Client: The target is a TraR/DksA C4-type zinc finger protein from Desulfobacterales: MTKEEKEKLENHIKENIEKLKKDIVSYKQLTRPIAPDNAIGRLTRMEAISSKSINEATLRRAKQTLSKLERVLKMADAPDFGLCRTCEEPIPFRRLMIVPETDLCVECAETVS

The starting design is an 84-residue minibinder: DDEEEEIEEEIEQLRRKRRILQSALDRNERETRRLAREFTDEDASDDEVERAIERRASLQDERFDLVRRLERVEEMLEELERKQ

Modelled complex:
């Protein structure tokens, strides 16, 4: 990966982090349950968790992606930056631009799935 | 009887909307995975890659919207089905 490609990827990762943080905050505000008091709030929260499991999974997935992006950015200066975690081959720059949170090449990603 | 029939009709309309939203989420997930695979090889043009980046971002935004709408439909169904 060239120096120019690494800089472009790092900026792209930073932009994705910023956008995803805003999306997570916005999503939480739109899905916040109305909780009139502590006792009713707890009961409503338990029922909301049961009825909002799809929303919880979506939020969890977004937070996991954010965590992965932050980890990749922290490792930007590591000698193995941009290498597949499993086969240690370079991940194509174009794949990293489309899926910046990935640490697997396509072949390994399909095998692990 | 008229009230019960109206509730049953509303339930069926909401079930159809739920199926439509579920199908849209499935298509969204499949397209997201396709984009993650399609540009792994050497020969995509810069324009194709840029469109893929933009498309992926659009799919992420769409997913948040679809899930929110599906949650609302499921809550409405739970309320109405409790009345049966």
């Amino acid at each position: 990966m060239t120096k120019e490609e690494k800089e472009k990827l790092e900026n792209h990762i930073k932009e994705n982090i910023e956008k995803l943080k805003k999306d997570i905050v916005s999503y939480k505000q739109l899905t916040r349950p109305i909780a009139p008091d502590n006792a009713i709030g707890r009961l409503t929260r338990m029922e909301a968790i049961s009825s909002k499991s799809i929303n919880e999974a979506t939020l969890r997935r977004a937070k996991q992606t954010l965590s992965k992006l932050e980890r990749v950015l922290k490792m930007a200066d590591a000698p193995d930056f941009g290498l597949c975690r499993t086969c240690e081959e370079p991940i194509p720059f174009r794949r990293l631009m489309i899926v910046p949170e990935t640490d697997l090449c396509v072949e390994c990603a399909e095998t692990v799935s | 009887d008229d009230e019960e029939e109206e509730i049953e009709e509303e339930i069926e309309q909401l079930r159809r909307k739920r199926r439509i939203l579920q199908s849209a989420l499935d298509r969204n997930e499949r397209e997201t995975r396709r984009l993650a695979r399609e540009f792994t090889d050497e020969d995509a043009s810069d324009d194709e890659v840029e469109r893929a980046i933009e498309r992926r971002a659009s799919l992420q935004d769409e997913r948040f919207d679809l899930v929110r709408r599906l949650e609302r439909v499921e809550e409405m169904l739970e309320e109405l089905e409790r009345k049966q």

Where do they meet?

Consultant: Everything said here about structure and binding comes from computed predictions, not measurements. The binder's two helices and connecting loop cover two regions. Binder F39, V49, A52, I53 and R56 gather around target I98, with salt bridges to target R94 and E101 nearby. Farther along the second helix, binder F64, V67, R68, L70 and E71 meet a helical surface that includes target Y27, L30, I54, N55 and T58.

Client: What does E78D do in the first round?

Consultant: Computed binding stays about the same. Binder E78, late in the second helix, has no steady target contact, and the shorter aspartate only grazes target T44. Binder V67 loses its packing on target I54 at no evident cost. The starting design stays.

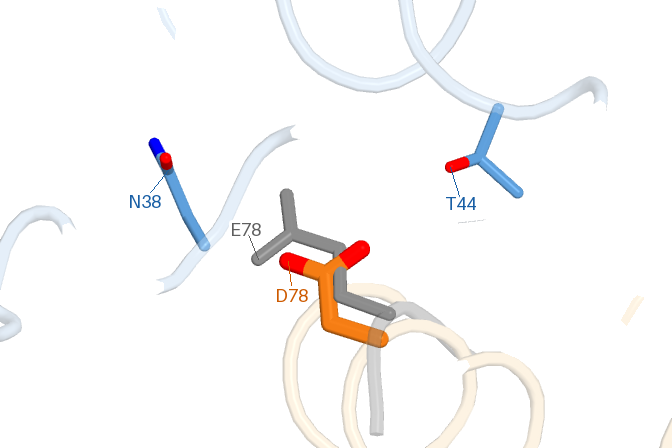
Binder E78D with target N38 and T44, the old binder laid onto the new pose; the old side chain is gray, the new one orange and target residues blue. Each close-up shows one of several predicted models, with close polar atoms joined by dashes; only those that persist from model to model count as bonds in the text.

Client: And L70I?

Consultant: There is no real change in computed binding, so leucine stays. It packs on target I54, whereas isoleucine, which branches closer to the backbone, finds no steady partner. That leucine contact seems to contribute little.

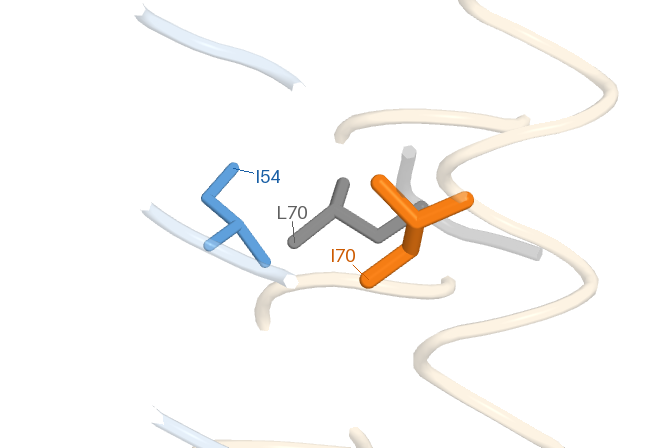
Binder L70I with target I54.

Client: What about V49E?

Consultant: Computed binding goes down. Valine, early in the second helix, rests against target R94 and I98. Glutamate forms salt bridges with target K8 and R94 and packs on R94 and M97, but leaves I98. The new charge pairs probably cannot repay the lost hydrophobic contact.

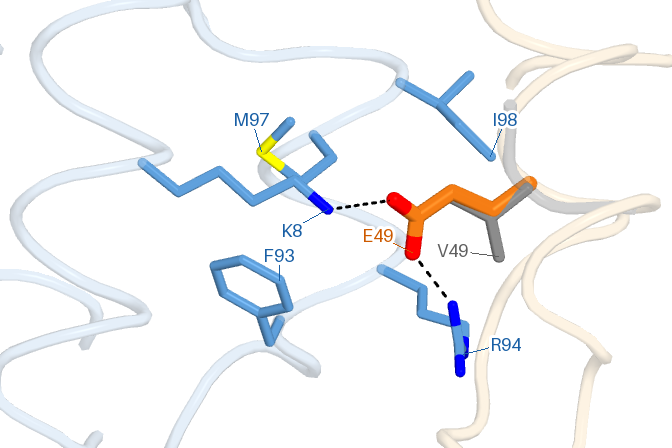
Binder V49E with target K8, F93, R94, M97 and I98.

Client: How do L35D and E71D fare together?

Consultant: They send computed binding down. In the first helix, binder L35 brushes target I98, while aspartate makes no steady contact. Shortening binder E71 removes its hydrogen bond to target N55 and leaves only a faint touch. Aspartate also suits helices poorly, so either mutation could be responsible.

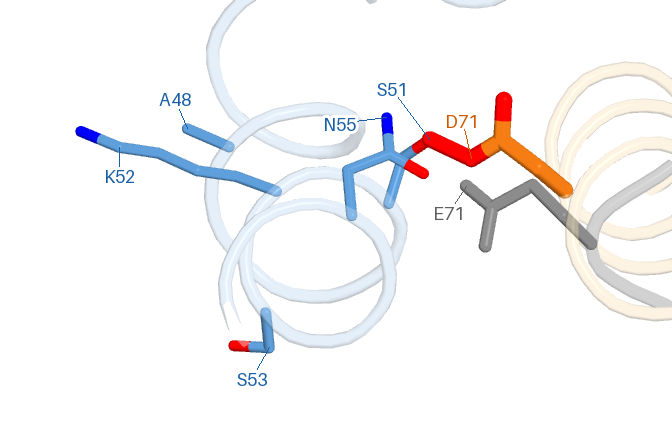
Binder E71D with target A48, S51, K52, S53 and N55.

Client: What happens with R68Y?

Consultant: Computed binding drops. Arginine lies against target L30, but tyrosine meets target I54 instead, and the pose shifts. Binder E71 gains packing on target I54, while binder V49 leaves target I98 and binder V67 leaves target I54 and N55. The rigid ring may not fit where a flexible chain does.

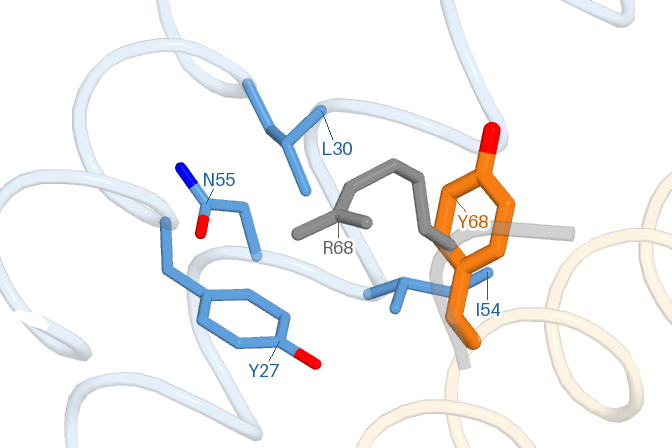
Binder R68Y with target Y27, L30, I54 and N55.

Client: And R68Q, at the same position?

Consultant: Computed binding holds level. Glutamine keeps the packing on target L30, suggesting that a flexible chain matters more here than a positive charge. The starting sequence is still the best design so far.

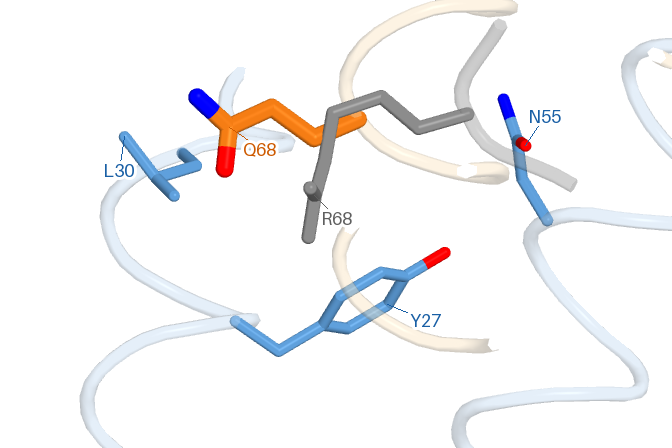
Binder R68Q with target Y27, L30 and N55.

Client: What does L70M do?

Consultant: It leaves computed binding about where it is, and is not kept. Methionine is hydrophobic and flexible but, like isoleucine, fails to hold leucine's contact with target I54.

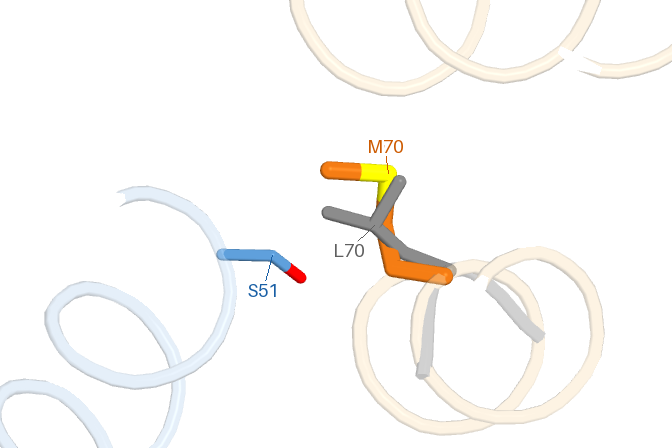
Binder L70M with target S51, the old binder laid onto the new pose.

Client: How about D46M with R56P?

Consultant: Computed binding goes down sharply, and the binder can no longer be placed reliably. Methionine cannot make binder D46's salt bridge to target R94. Binder R56 packs on target I98 and V99, hydrogen-bonds to the I98 backbone and pairs with target E101. Proline removes that side chain and probably disrupts the second helix, though this round cannot separate the two mutations.

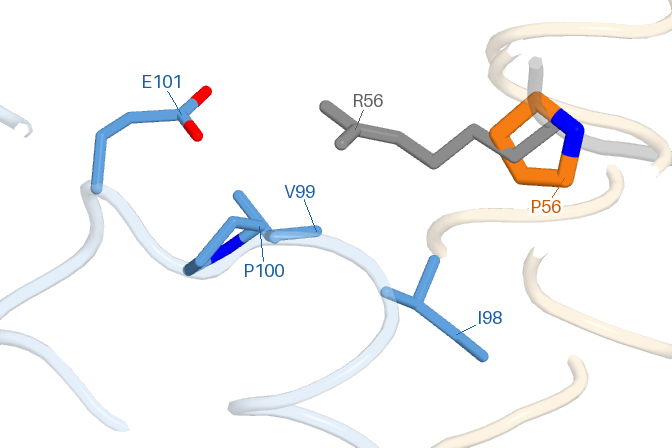
Binder R56P with target I98, V99, P100 and E101.

Client: What about I53L?

Consultant: The fall in computed binding is large. Isoleucine sits against target M97 and I98, and with leucine no dependable pose emerges. Both are hydrophobic and equal in size, so this spot probably depends on where the side chain branches.

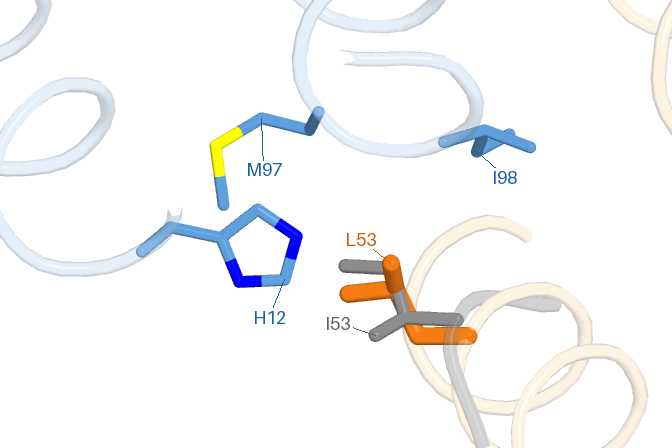
Binder I53L with target H12, M97 and I98.

Client: And R56F alone?

Consultant: Computed binding goes far down, leaving the pose uncertain. Phenylalanine offers a packing surface, but neither arginine's hydrogen bond to the target I98 backbone nor its salt bridge to target E101. Proline lacks both too, which suggests these polar links are important.

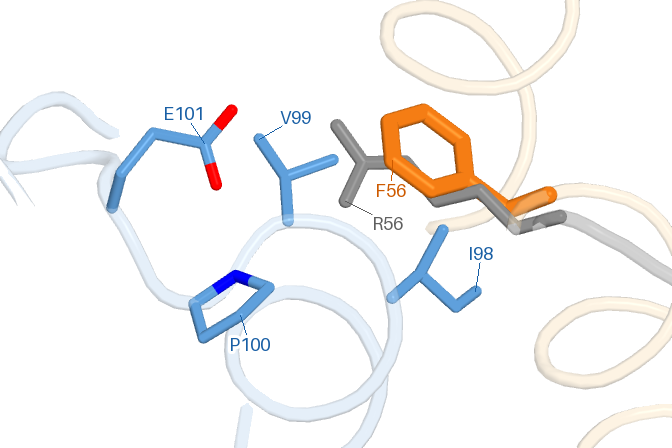
Binder R56F with target I98, V99, P100 and E101.

Client: What comes of E29Y with L77V?

Consultant: Computed binding goes up, and both mutations enter the best design so far. In the first helix, binder E29's salt bridge to target R61 gives way to tyrosine packing on R61 and hydrogen-bonding to target T58. An aromatic ring with a hydroxyl plausibly suits that pair. Binder L77 has no steady contact, and valine just reaches target T44.

Elsewhere, binder Q22 gains packing on target I54, and binder Q60 and E81 gain hydrogen bonds to target D23 and T44, respectively. Binder R63 also escapes the like charge of target R61, though binder F64 and V67 lose some packing. Neither mutation can be credited alone.

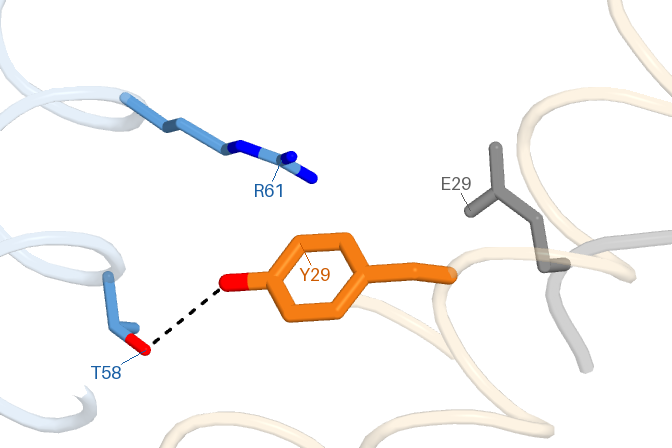
Binder E29Y with target T58 and R61.

Client: On that design, what do D46T and E75D do?

Consultant: Computed binding hardly moves, and neither is kept. Threonine loses binder D46's salt bridge to target R94, while binder D75 turns a light touch on target R32 into packing and a salt bridge. The effects may cancel, or both may be small.

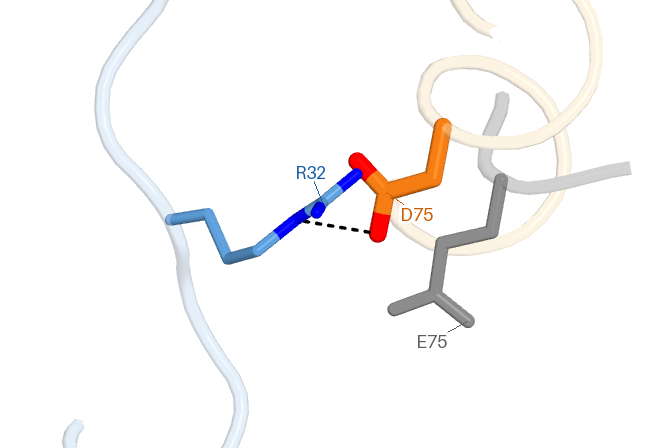
Binder E75D with target R32.

Client: How does L70F fare?

Consultant: It raises computed binding and is carried forward. In the best design so far, leucine only skims target I54; phenylalanine packs against it. The broad ring may reach a hydrophobic surface that isoleucine and methionine miss in the starting design. Binder F64 also gains contacts with target S26 and Y27, and binder R37 with target E110, while binder R18 and Q60 lose their links to target E47 and D23.

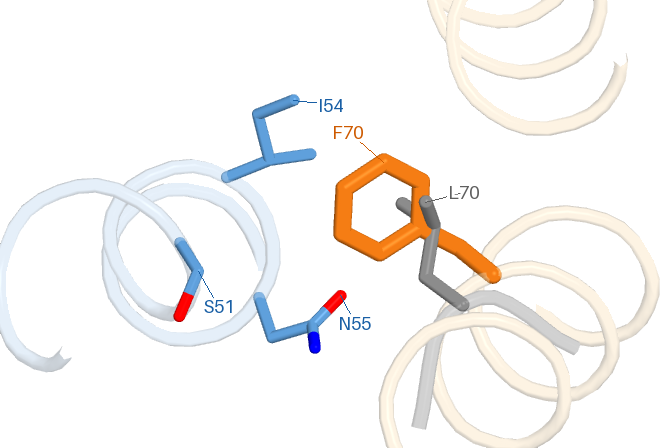
Binder L70F with target S51, I54 and N55.

Client: And Q22A?

Consultant: Computed binding is essentially unchanged, so glutamine stays. Alanine shrinks this first-helix position's packing on target I54 to a slight touch, perhaps tolerated because binder F70 also covers that residue.

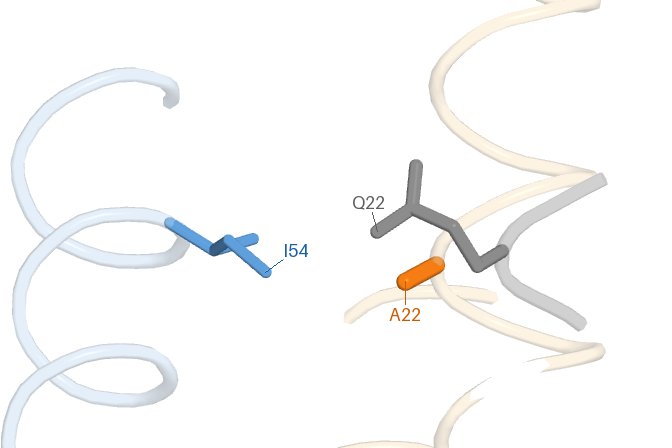
Binder Q22A with target I54.

Client: What about F64L?

Consultant: Computed binding rises, and leucine joins the best design so far. Phenylalanine packs on target S26, Y27 and L30, with a backbone hydrogen bond to Y27. Leucine keeps only the S26 and Y27 packing, and binder R37 stops packing on target E110. A smaller side chain may sit more comfortably, but the contacts do not explain the gain.

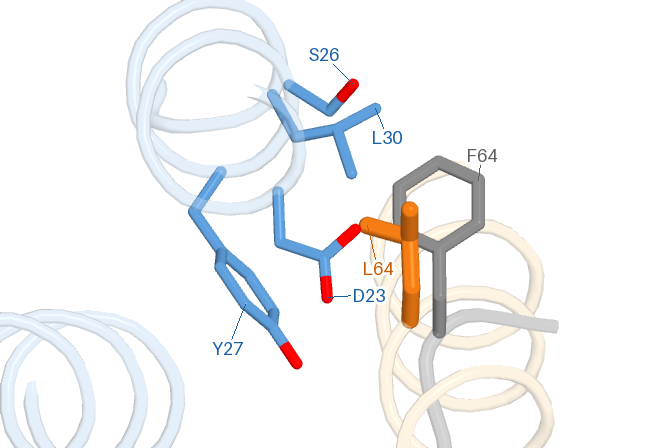
Binder F64L with target D23, S26, Y27 and L30.

Client: What does E81L do?

Consultant: Computed binding stays level, and the mutation is dropped. Binder E81, near the chain's end, has no steady partner at this stage. Leucine packs on target T44, possibly too peripheral a contact to matter.

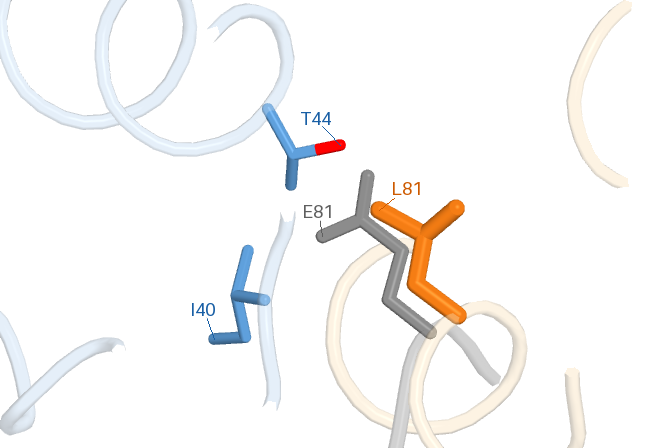
Binder E81L with target I40 and T44.

Client: And E71Q?

Consultant: It makes little difference to computed binding, so glutamate remains. The neutral amide trades a hydrogen bond to target N55 for packing on target L30. Unlike aspartate, it keeps glutamate's length, which may help it find another partner.

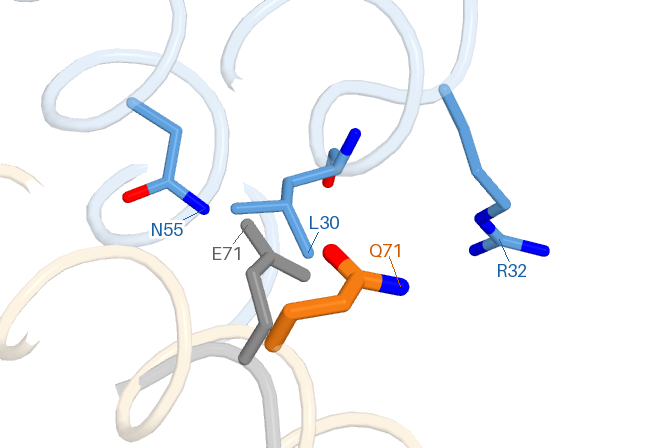
Binder E71Q with target L30, R32 and N55.

Client: How about E78I?

Consultant: Computed binding is about the same, and it is not adopted. Isoleucine rests on target T44 where glutamate has no steady contact. As at binder position 81, hydrophobic contact with this threonine seems to add little.

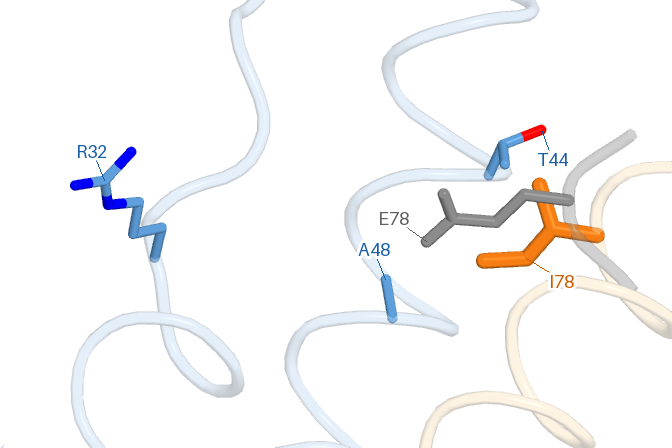
Binder E78I with target R32, T44 and A48.

Client: Which design is best overall?

Consultant: The one carrying E29Y, F64L, L70F and L77V, with a confidently predicted interface and computed binding far above the start: DDEEEEIEEEIEQLRRKRRILQSALDRNYRETRRLAREFTDEDASDDEVERAIERRASLQDERLDLVRRFERVEEMVEELERKQ

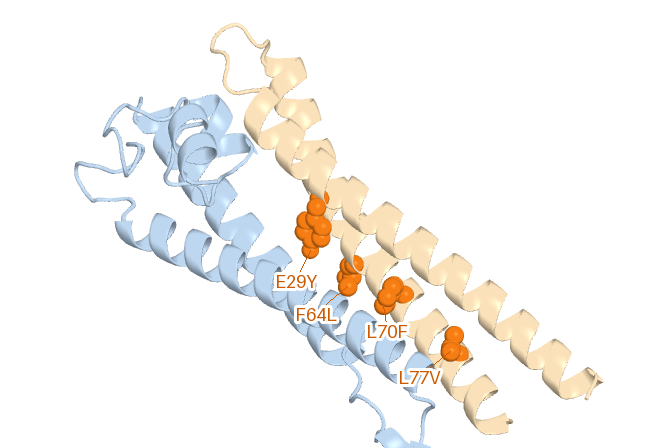
The whole final complex, with the target pale blue, the binder pale orange and side chains that differ from the start as orange spheres.

Client: So what does this target want from a binder?

Consultant: Around target I98, the predictions favor a closely fitted hydrophobic cluster, including valine at binder 49 and isoleucine at 53, plus arginine at 56 to reach the target backbone and E101. On the helical surface, they favor phenylalanine at binder 70 against target I54, leucine at 64 against target S26 and Y27, and flexible polar chains at binder 68 and 71. Tyrosine at binder 29, against target R61, is favored together with valine at 77.

They disfavor glutamate at binder 49, leucine at 53, replacing the arginine at 56, tyrosine at 68, and paired aspartates at 35 and 71. Extra hydrophobic contact from binder 78 or 81 brings no clear predicted gain.